Researcher: A helical tryptophan sits at the centre of the site on this target, a cysteine-rich CPCC domain-containing protein from Haloferacaceae.

The target sequence is: MARRHSRLRGFCPCCGFRTLSRGERGSYDACDICAWTDDPEQFESVTVTRGENPDALVDAWQNVRRFGWAGHGQRPEDLRDPTVRDQRDPEWPYREIQ

The starting minibinder, 82 residues long, is: SERERRRLREGLDIFYEKVKYVIKQGGEEKKRFVEELERFLKRYVKDEEEIKRYIDKMRRSIENDRQFVEAVFRLYVEFSNQ

Structure prediction before any mutation:
């Protein structure tokens, strides 16, 4: 069985950092590092664009690599930068921010 | 070489951008995508064992769209950092 519990325990499905205060699926919490909102439909169906986020999760994953946040273009300055103290899902494909 | 790494990254971007269209087409198109991606990686990546690990996981995930996309994304991240 996949590590479903680790994804429900506060890890952002978009950037992998433990930024969601609620541990439940579909919490609608917003990640303060990448701005992804934990929309349960967009979590379960990674190509769906209808929901709390303007981009589908699959696109938001690439956006984080390209722009540093879930959206397209310049990263908003009000987002928190990750630090070495931030925990990231060890099974997430992202490497530590350097 | 830097040129080869750039070509690898550019190709991986193209493959990743296709994934959402590929899953809409169904299992046969997913299989073709995986075969094409494997051939592409073999042109630029020397570690064939590493290629096989990521490709095999992707093949095992064909029947589940979320698992398939996650497998593609993991491969994309891993080999983009080469």
């Amino acid at each position: 069985m996949a590590r479903r519990h680790s994804r429900l325990r506060g890890f952002c499905p978009c950037c992998g950092f433990r930024t969601l205060s609620r541990g439940e699926r579909g919490s609608y919490d917003a990640c303060d590092i990448c701005a992804w909102t934990d929309d349960p439909e967009q979590f379960e169906s990674v190509t769906v664009t209808r929901g709390e986020n303007p981009d589908a999760l699959v696109d938001a994953w690439q956006n984080v690599r390209r722009f540093g946040w879930a959206g397209h273009g310049q990263r908003p300055e009000d987002l928190r930068d990750p630090t070495v103290r931030d925990q990231r899902d060890p099974e997430w494909p992202y490497r530590e921010i350097q | 070489s830097e040129r080869e790494r750039r070509r690898l990254r550019e190709g991986l971007d193209i493959f990743y951008e296709k994934v959402k269209y590929v899953i809409k087409q169904g299992g046969e198109e997913k299989k073709r995508f995986v075969e094409e991606l494997e051939r592409f990686l073999k042109r630029y990546v020397k570690d064939e064992e590493e290629i096989k690990r990521y490709i095999d996981k992707m093949r095992r995930s064909i029947e589940n769209d979320r698992q398939f996309v996650e497998a593609v994304f993991r491969l994309y991240v891993e080999f983009s950092n080469q």

How do they meet?

Modeller: Every structure and binding effect here is a model's prediction, plausible perhaps, but unmeasured. Binder helix 4 lays Val69, Glu70 and Phe73 against that tryptophan, Trp61. From helix 1, Tyr16 and Lys20 reach target Val58 and Asp59, respectively.

Researcher: Should Y76K go into affinity maturation?

Modeller: No, it is predicted to undermine binding. Tyr76, on helix 4, rests against target Gln62 and hydrogen-bonds to it. Losing the ring may cost support in this design, but the variant cannot be placed reliably on the target.

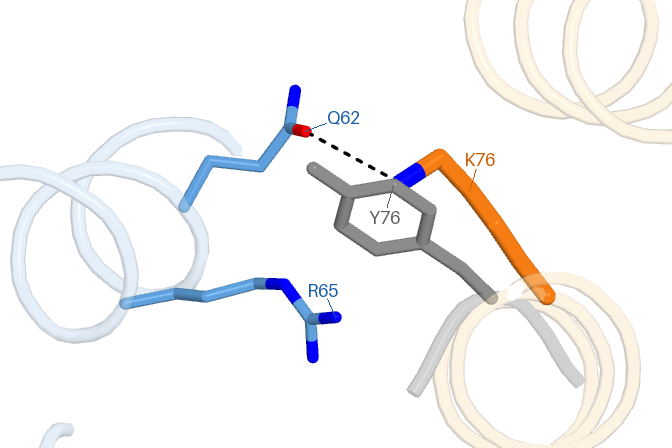
Y76K near target Gln62 and Arg65, with the old side chain gray, the new one orange and target residues blue. Here and below, any dashes link polar atoms that lie close in one sampled model; the description keeps to bonds found in a majority of the models.

Researcher: Will the target be bound less tightly after N81D?

Modeller: No, about equally tightly, by prediction. Asn81, on helix 4, only grazes target Arg65, whereas aspartate forms a salt bridge with it. The cost of shedding water may cancel the gain. The baseline keeps asparagine.

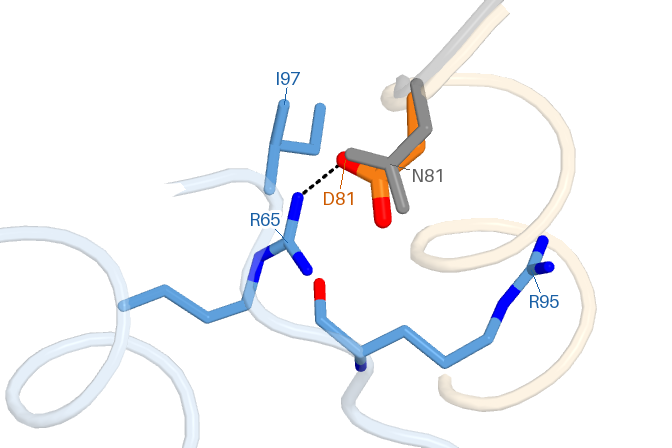
N81D near target Arg65, Arg95 and Ile97.

Researcher: What do E17D, K20Q and V77L together do to affinity?

Modeller: They reduce predicted affinity. In the baseline, Glu17 on helix 1 brushes target Arg66, Lys20 meets target Thr47 and pairs with Asp59, and Val77 on helix 4 touches target Arg65 and Pro93. Neutral glutamine cannot keep the salt bridge, but the variant's placement is uncertain and no change is isolated.

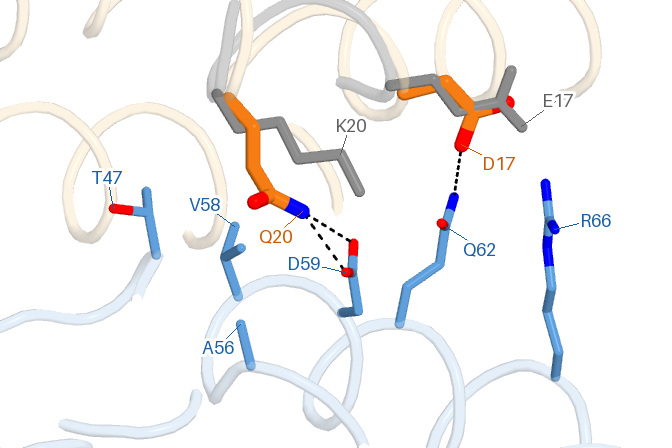
K20Q and E17D near target Thr47, Asp59 and Arg66.

Researcher: Does E70M raise, lower or preserve binding?

Modeller: It raises computed binding and becomes the baseline. Both side chains lie against target Trp61, but uncharged, flexible methionine probably suits an aromatic surface better than a carboxylate does. Binder Arg74 also settles against target Glu91, while binder Phe73 leaves target Tyr94.

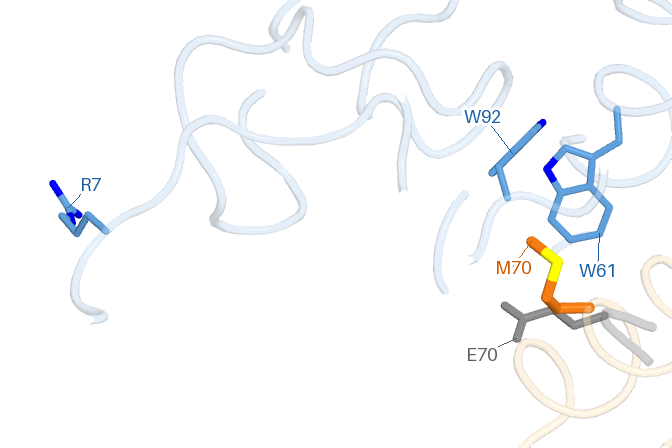
E70M near target Arg7, Trp61 and Trp92.

Researcher: Would I23N make this a worse binder or a better one?

Modeller: Worse, in the prediction, so Ile23 stays. Either residue at this helix 1 position only skims target Thr47, so the contacts don't explain it. Asparagine's low helix propensity may contribute.

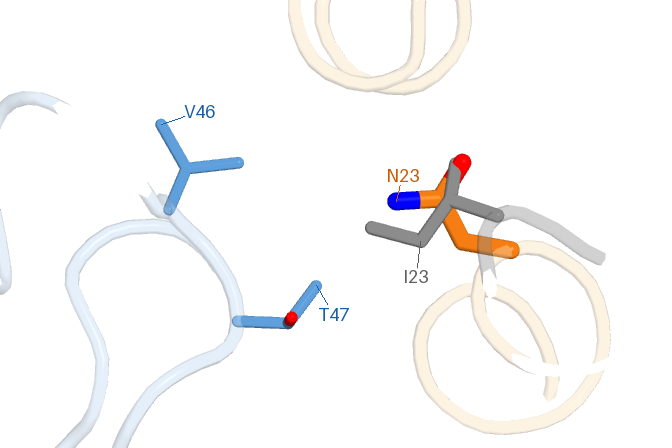
I23N near target Val46 and Thr47.

Researcher: Are K20R, R43E and V77L worth taking forward?

Modeller: No, they are expected to undermine binding severely, and no dependable complex emerges. Baseline Lys20 touches target Thr47 and Val58 and pairs with Asp59, while Val77 fits against target Arg65, Pro93 and Tyr94. Binder Arg43, on helix 2, has no lasting target contact. Both variants containing V77L lose ground, so leucine may crowd its niche, but both also replace Lys20.

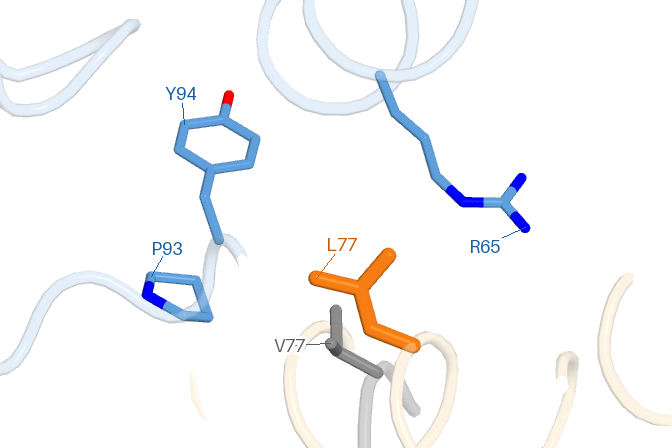
V77L near target Arg65, Pro93 and Tyr94.

Researcher: Does K20Y loosen the hold on the target?

Modeller: Yes, modelled binding is weaker, so lysine stays. Tyrosine still touches target Thr47 and Val58, but trades the Asp59 salt bridge for a hydrogen bond, suggesting that the charge matters. Binder Tyr76 also loses its hydrogen bond to target Gln62.

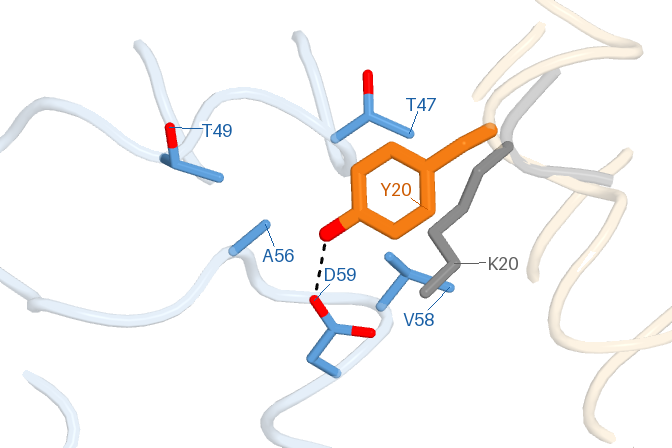
K20Y near target Thr47, Val58 and Asp59.

Researcher: What happens to affinity with K24E and Y76K together?

Modeller: Predicted affinity rises, and both enter the baseline. Position 24, on helix 1, grazes target Thr47 before and after. Lys76 keeps the hydrogen bond to target Gln62 without the ring's packing. Binder Arg66 gains a hydrogen bond to the backbone of target Phe43, and Met70 reaches target Trp92 and Pro93, though Arg74 loses its packing against target Glu91. Since Y76K alone is unfavorable in the starting design, its effect seems to depend on Glu24, Met70 or both.

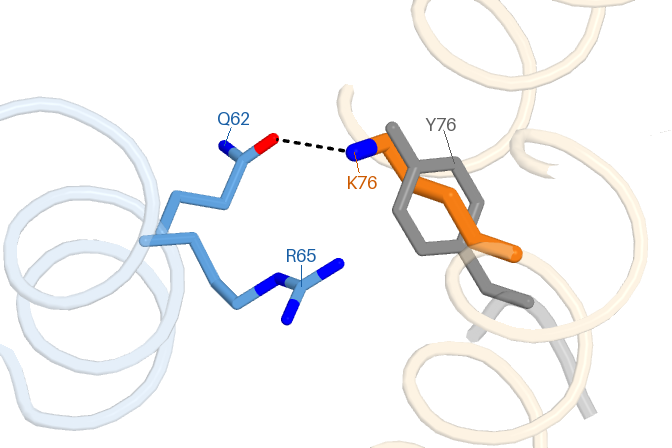
Y76K near target Gln62 and Arg65.

Researcher: Do E24H, V69F and R74Y raise, lower or preserve binding?

Modeller: They lower predicted binding sharply. Baseline Glu24 brushes target Thr47, Val69 nestles among target Val46, Val58 and Trp61, and Arg74, on helix 4, touches target Pro93 and bonds to the Glu91 backbone. Phenylalanine may be too big for valine's space, but with simultaneous changes and no trustworthy structure, that is conjecture.

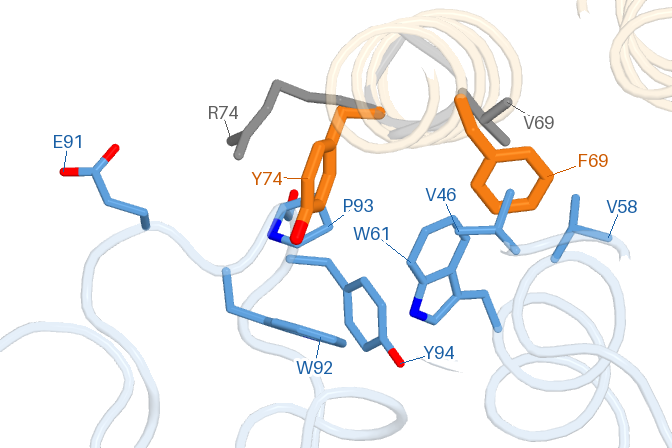
V69F and R74Y laid onto the earlier design's pose, near target Val46, Val58, Trp61, Glu91 and Pro93.

Researcher: Would M70V leave this binder worse at holding the target, or better?

Modeller: Far worse, as modelled. Met70 spans target Trp61, Trp92 and Pro93. Valine keeps Trp61 and picks up Tyr94, but loses the other two, probably for lack of reach. Binder Lys76 also ends up near target Arg65, a like charge. Methionine stays.

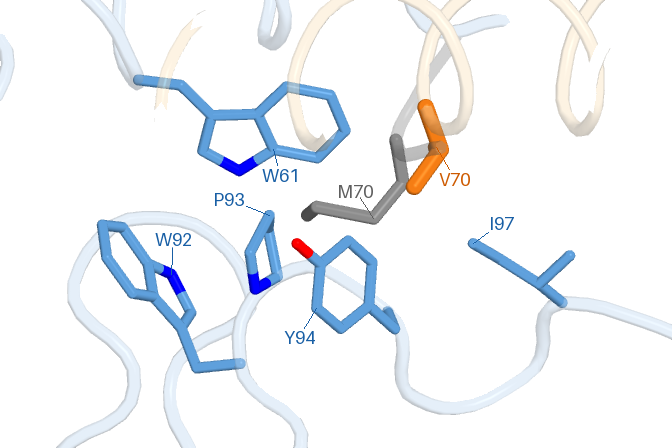
M70V near target Trp61, Trp92, Pro93 and Tyr94.

Researcher: Should R66P, M70I and F73S go into affinity maturation?

Modeller: No, expected binding falls steeply, with no reliable placement. All three sit on helix 4. Binder Arg66 engages target Phe43, Glu44 and Val46, Met70 covers both target tryptophans, and Phe73 touches target Trp61, Gln62, Arg65, Pro93 and Tyr94. Proline can disrupt a helix, isoleucine branches near the backbone, and serine gives up the ring. Any could be responsible.

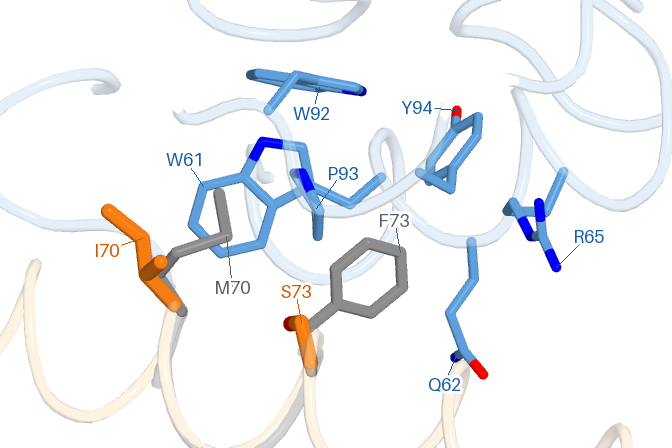
F73S and M70I laid onto the earlier design's pose, near target Trp61, Arg65, Trp92 and Pro93.

Researcher: Will the target be held less tightly after R66W?

Modeller: Yes, much less tightly, by prediction. Binder Arg66 lies against target Phe43 and Val46, hydrogen-bonds to the Phe43 backbone and forms a salt bridge with Glu44. A rigid, neutral indole presumably cannot do all that, though the variant's own contacts are uncertain.

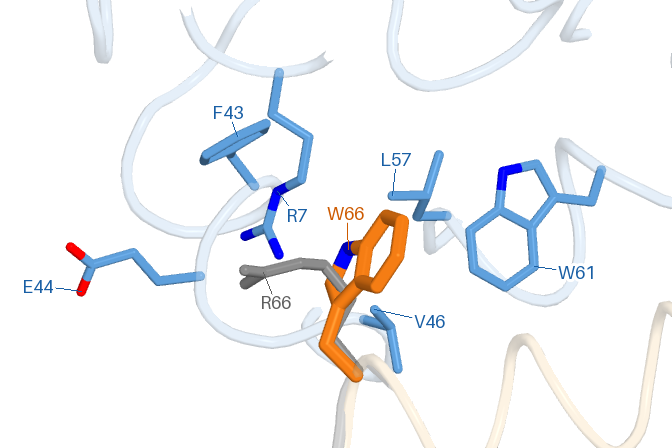
R66W near target Phe43, Glu44 and Val46.

Researcher: What do Y16M and M70V do to affinity?

Modeller: They greatly reduce computed affinity, leaving no credible complex. Binder Tyr16 touches target Val58 and Gln62 and hydrogen-bonds to the Val58 backbone, and methionine lacks its hydroxyl. However, M70V alone already causes a large drop, so the cost of Y16M is unknown.

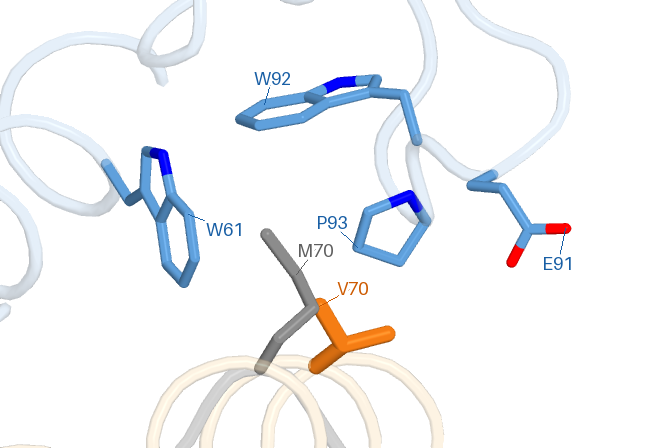
M70V near target Trp61, Trp92 and Pro93.

Researcher: Does the reversal K76Y raise, lower or preserve binding?

Modeller: It lowers predicted binding, so Lys76 stays. Tyrosine keeps the hydrogen bond to target Gln62 and restores packing there, but binder Arg66 loses its bond to the target Phe43 backbone. That distant loss may outweigh both the packing and the easing of a like-charge approach between binder Glu17 and target Asp59. The preference at position 76 is now opposite to that in the starting design.

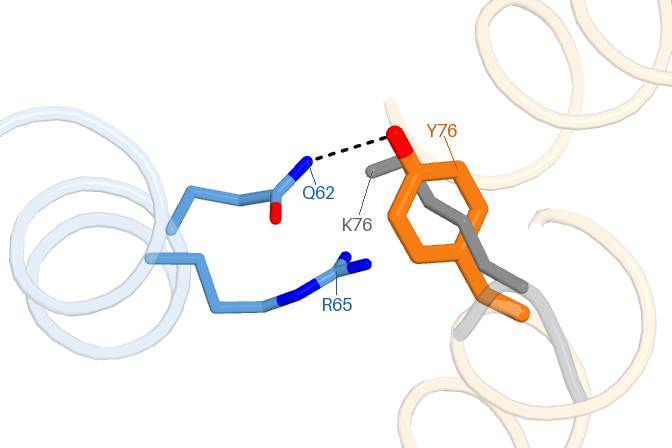
K76Y near target Gln62 and Arg65.

Researcher: Would K18N with V69A make the binder worse or better?

Modeller: Neither, as modelled, and the baseline stands. Position 18, on helix 1, makes no persistent target contact either way. Ala69 keeps target Trp61 but lets go of Val46 and Val58. Possibly in compensation, binder Lys20 settles against target Asp59, Glu24 hydrogen-bonds to target Thr47, and Glu17 no longer sits close to target Asp59.

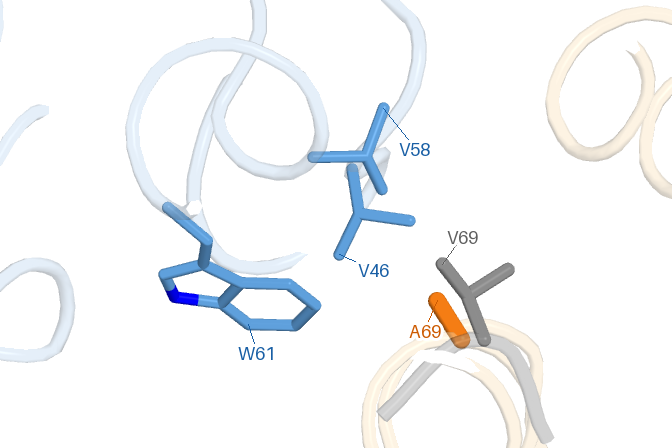
V69A near target Val46, Val58 and Trp61.

Researcher: Is S80E one to take forward?

Modeller: Yes, it is predicted to boost binding and joins the baseline. Ser80, on helix 4, has no stable target partner, while the longer, negative glutamate forms a salt bridge with target Arg65. Its geometry may be better than that of Asp81, whose bridge brings no gain. Binder Arg66 also reaches target Trp61, while Tyr16, Lys20 and Val69 lose packing against target Val58, Thr47 and Val46, respectively.

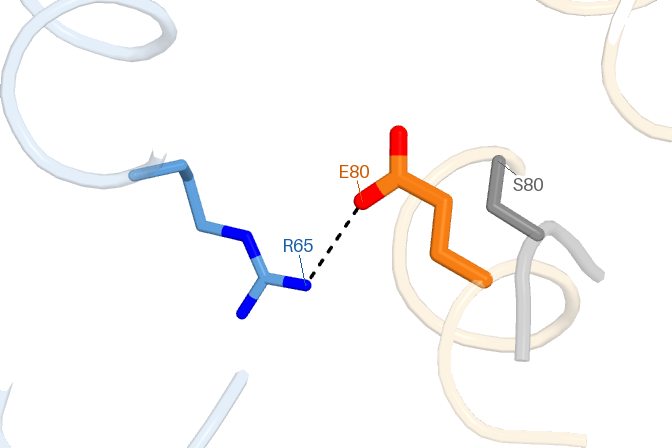
S80E near target Arg65.

Researcher: Will binding be less tight after Y21E, Q25K and V69A?

Modeller: No, it is computed to be tighter, and all three are kept. Positions 21 and 25, on helix 1, have no sustained target contact before or after. Ala69 retains target Trp61 and loses Val58. Binder Lys20 regains target Thr47, and Asn81 hydrogen-bonds to target Arg65. Glu21 and Lys25, a turn apart, might stabilize their helix by pairing, but no single change can be credited.

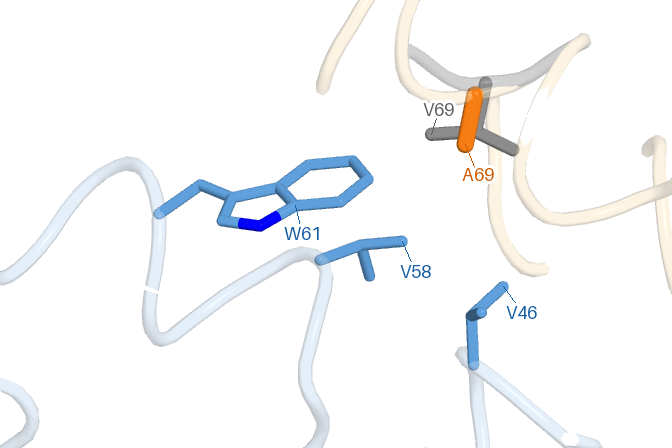
V69A near target Val46, Val58 and Trp61.

Researcher: Which design is best overall?

Modeller: That variant, which carries Y21E, K24E, Q25K, V69A, E70M, Y76K and S80E. It is predicted to bind far better than the start, with a confidently modelled interface.

Its sequence is: SERERRRLREGLDIFYEKVKEVIEKGGEEKKRFVEELERFLKRYVKDEEEIKRYIDKMRRSIENDRQFAMAVFRLKVEFENQ

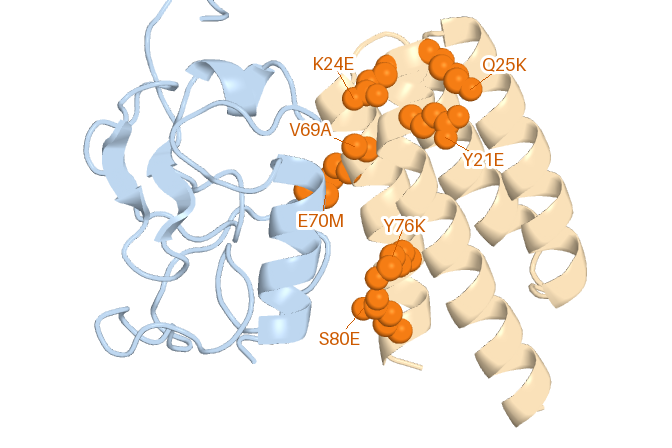
The whole final complex, with the target pale blue, the binder pale orange and side chains that differ from the start as orange spheres.

Researcher: What does this target want from a binder?

Modeller: The predictions favor a hydrophobic centre on helix 4: long, flexible Met70 across target Trp61, Trp92 and Pro93, aromatic Phe73 beside it, and compact side chains at 69 and 77. Around it they favor polar partners: Lys20 for target Asp59, Glu80 for target Arg65, and Arg66 for the target Phe43 backbone. Binder Tyr16 and Arg74 add hydrogen bonds to the target backbone, though they, like positions 69, 73 and 77, are never changed alone. Lysine is preferred at 76 only alongside other changes, and it has no steady target contact in the final complex.

They disfavor valine or glutamate at binder position 70, tryptophan at 66, tyrosine at 20 and asparagine at 23. More tentatively, they argue against extra bulk at 69 or 77.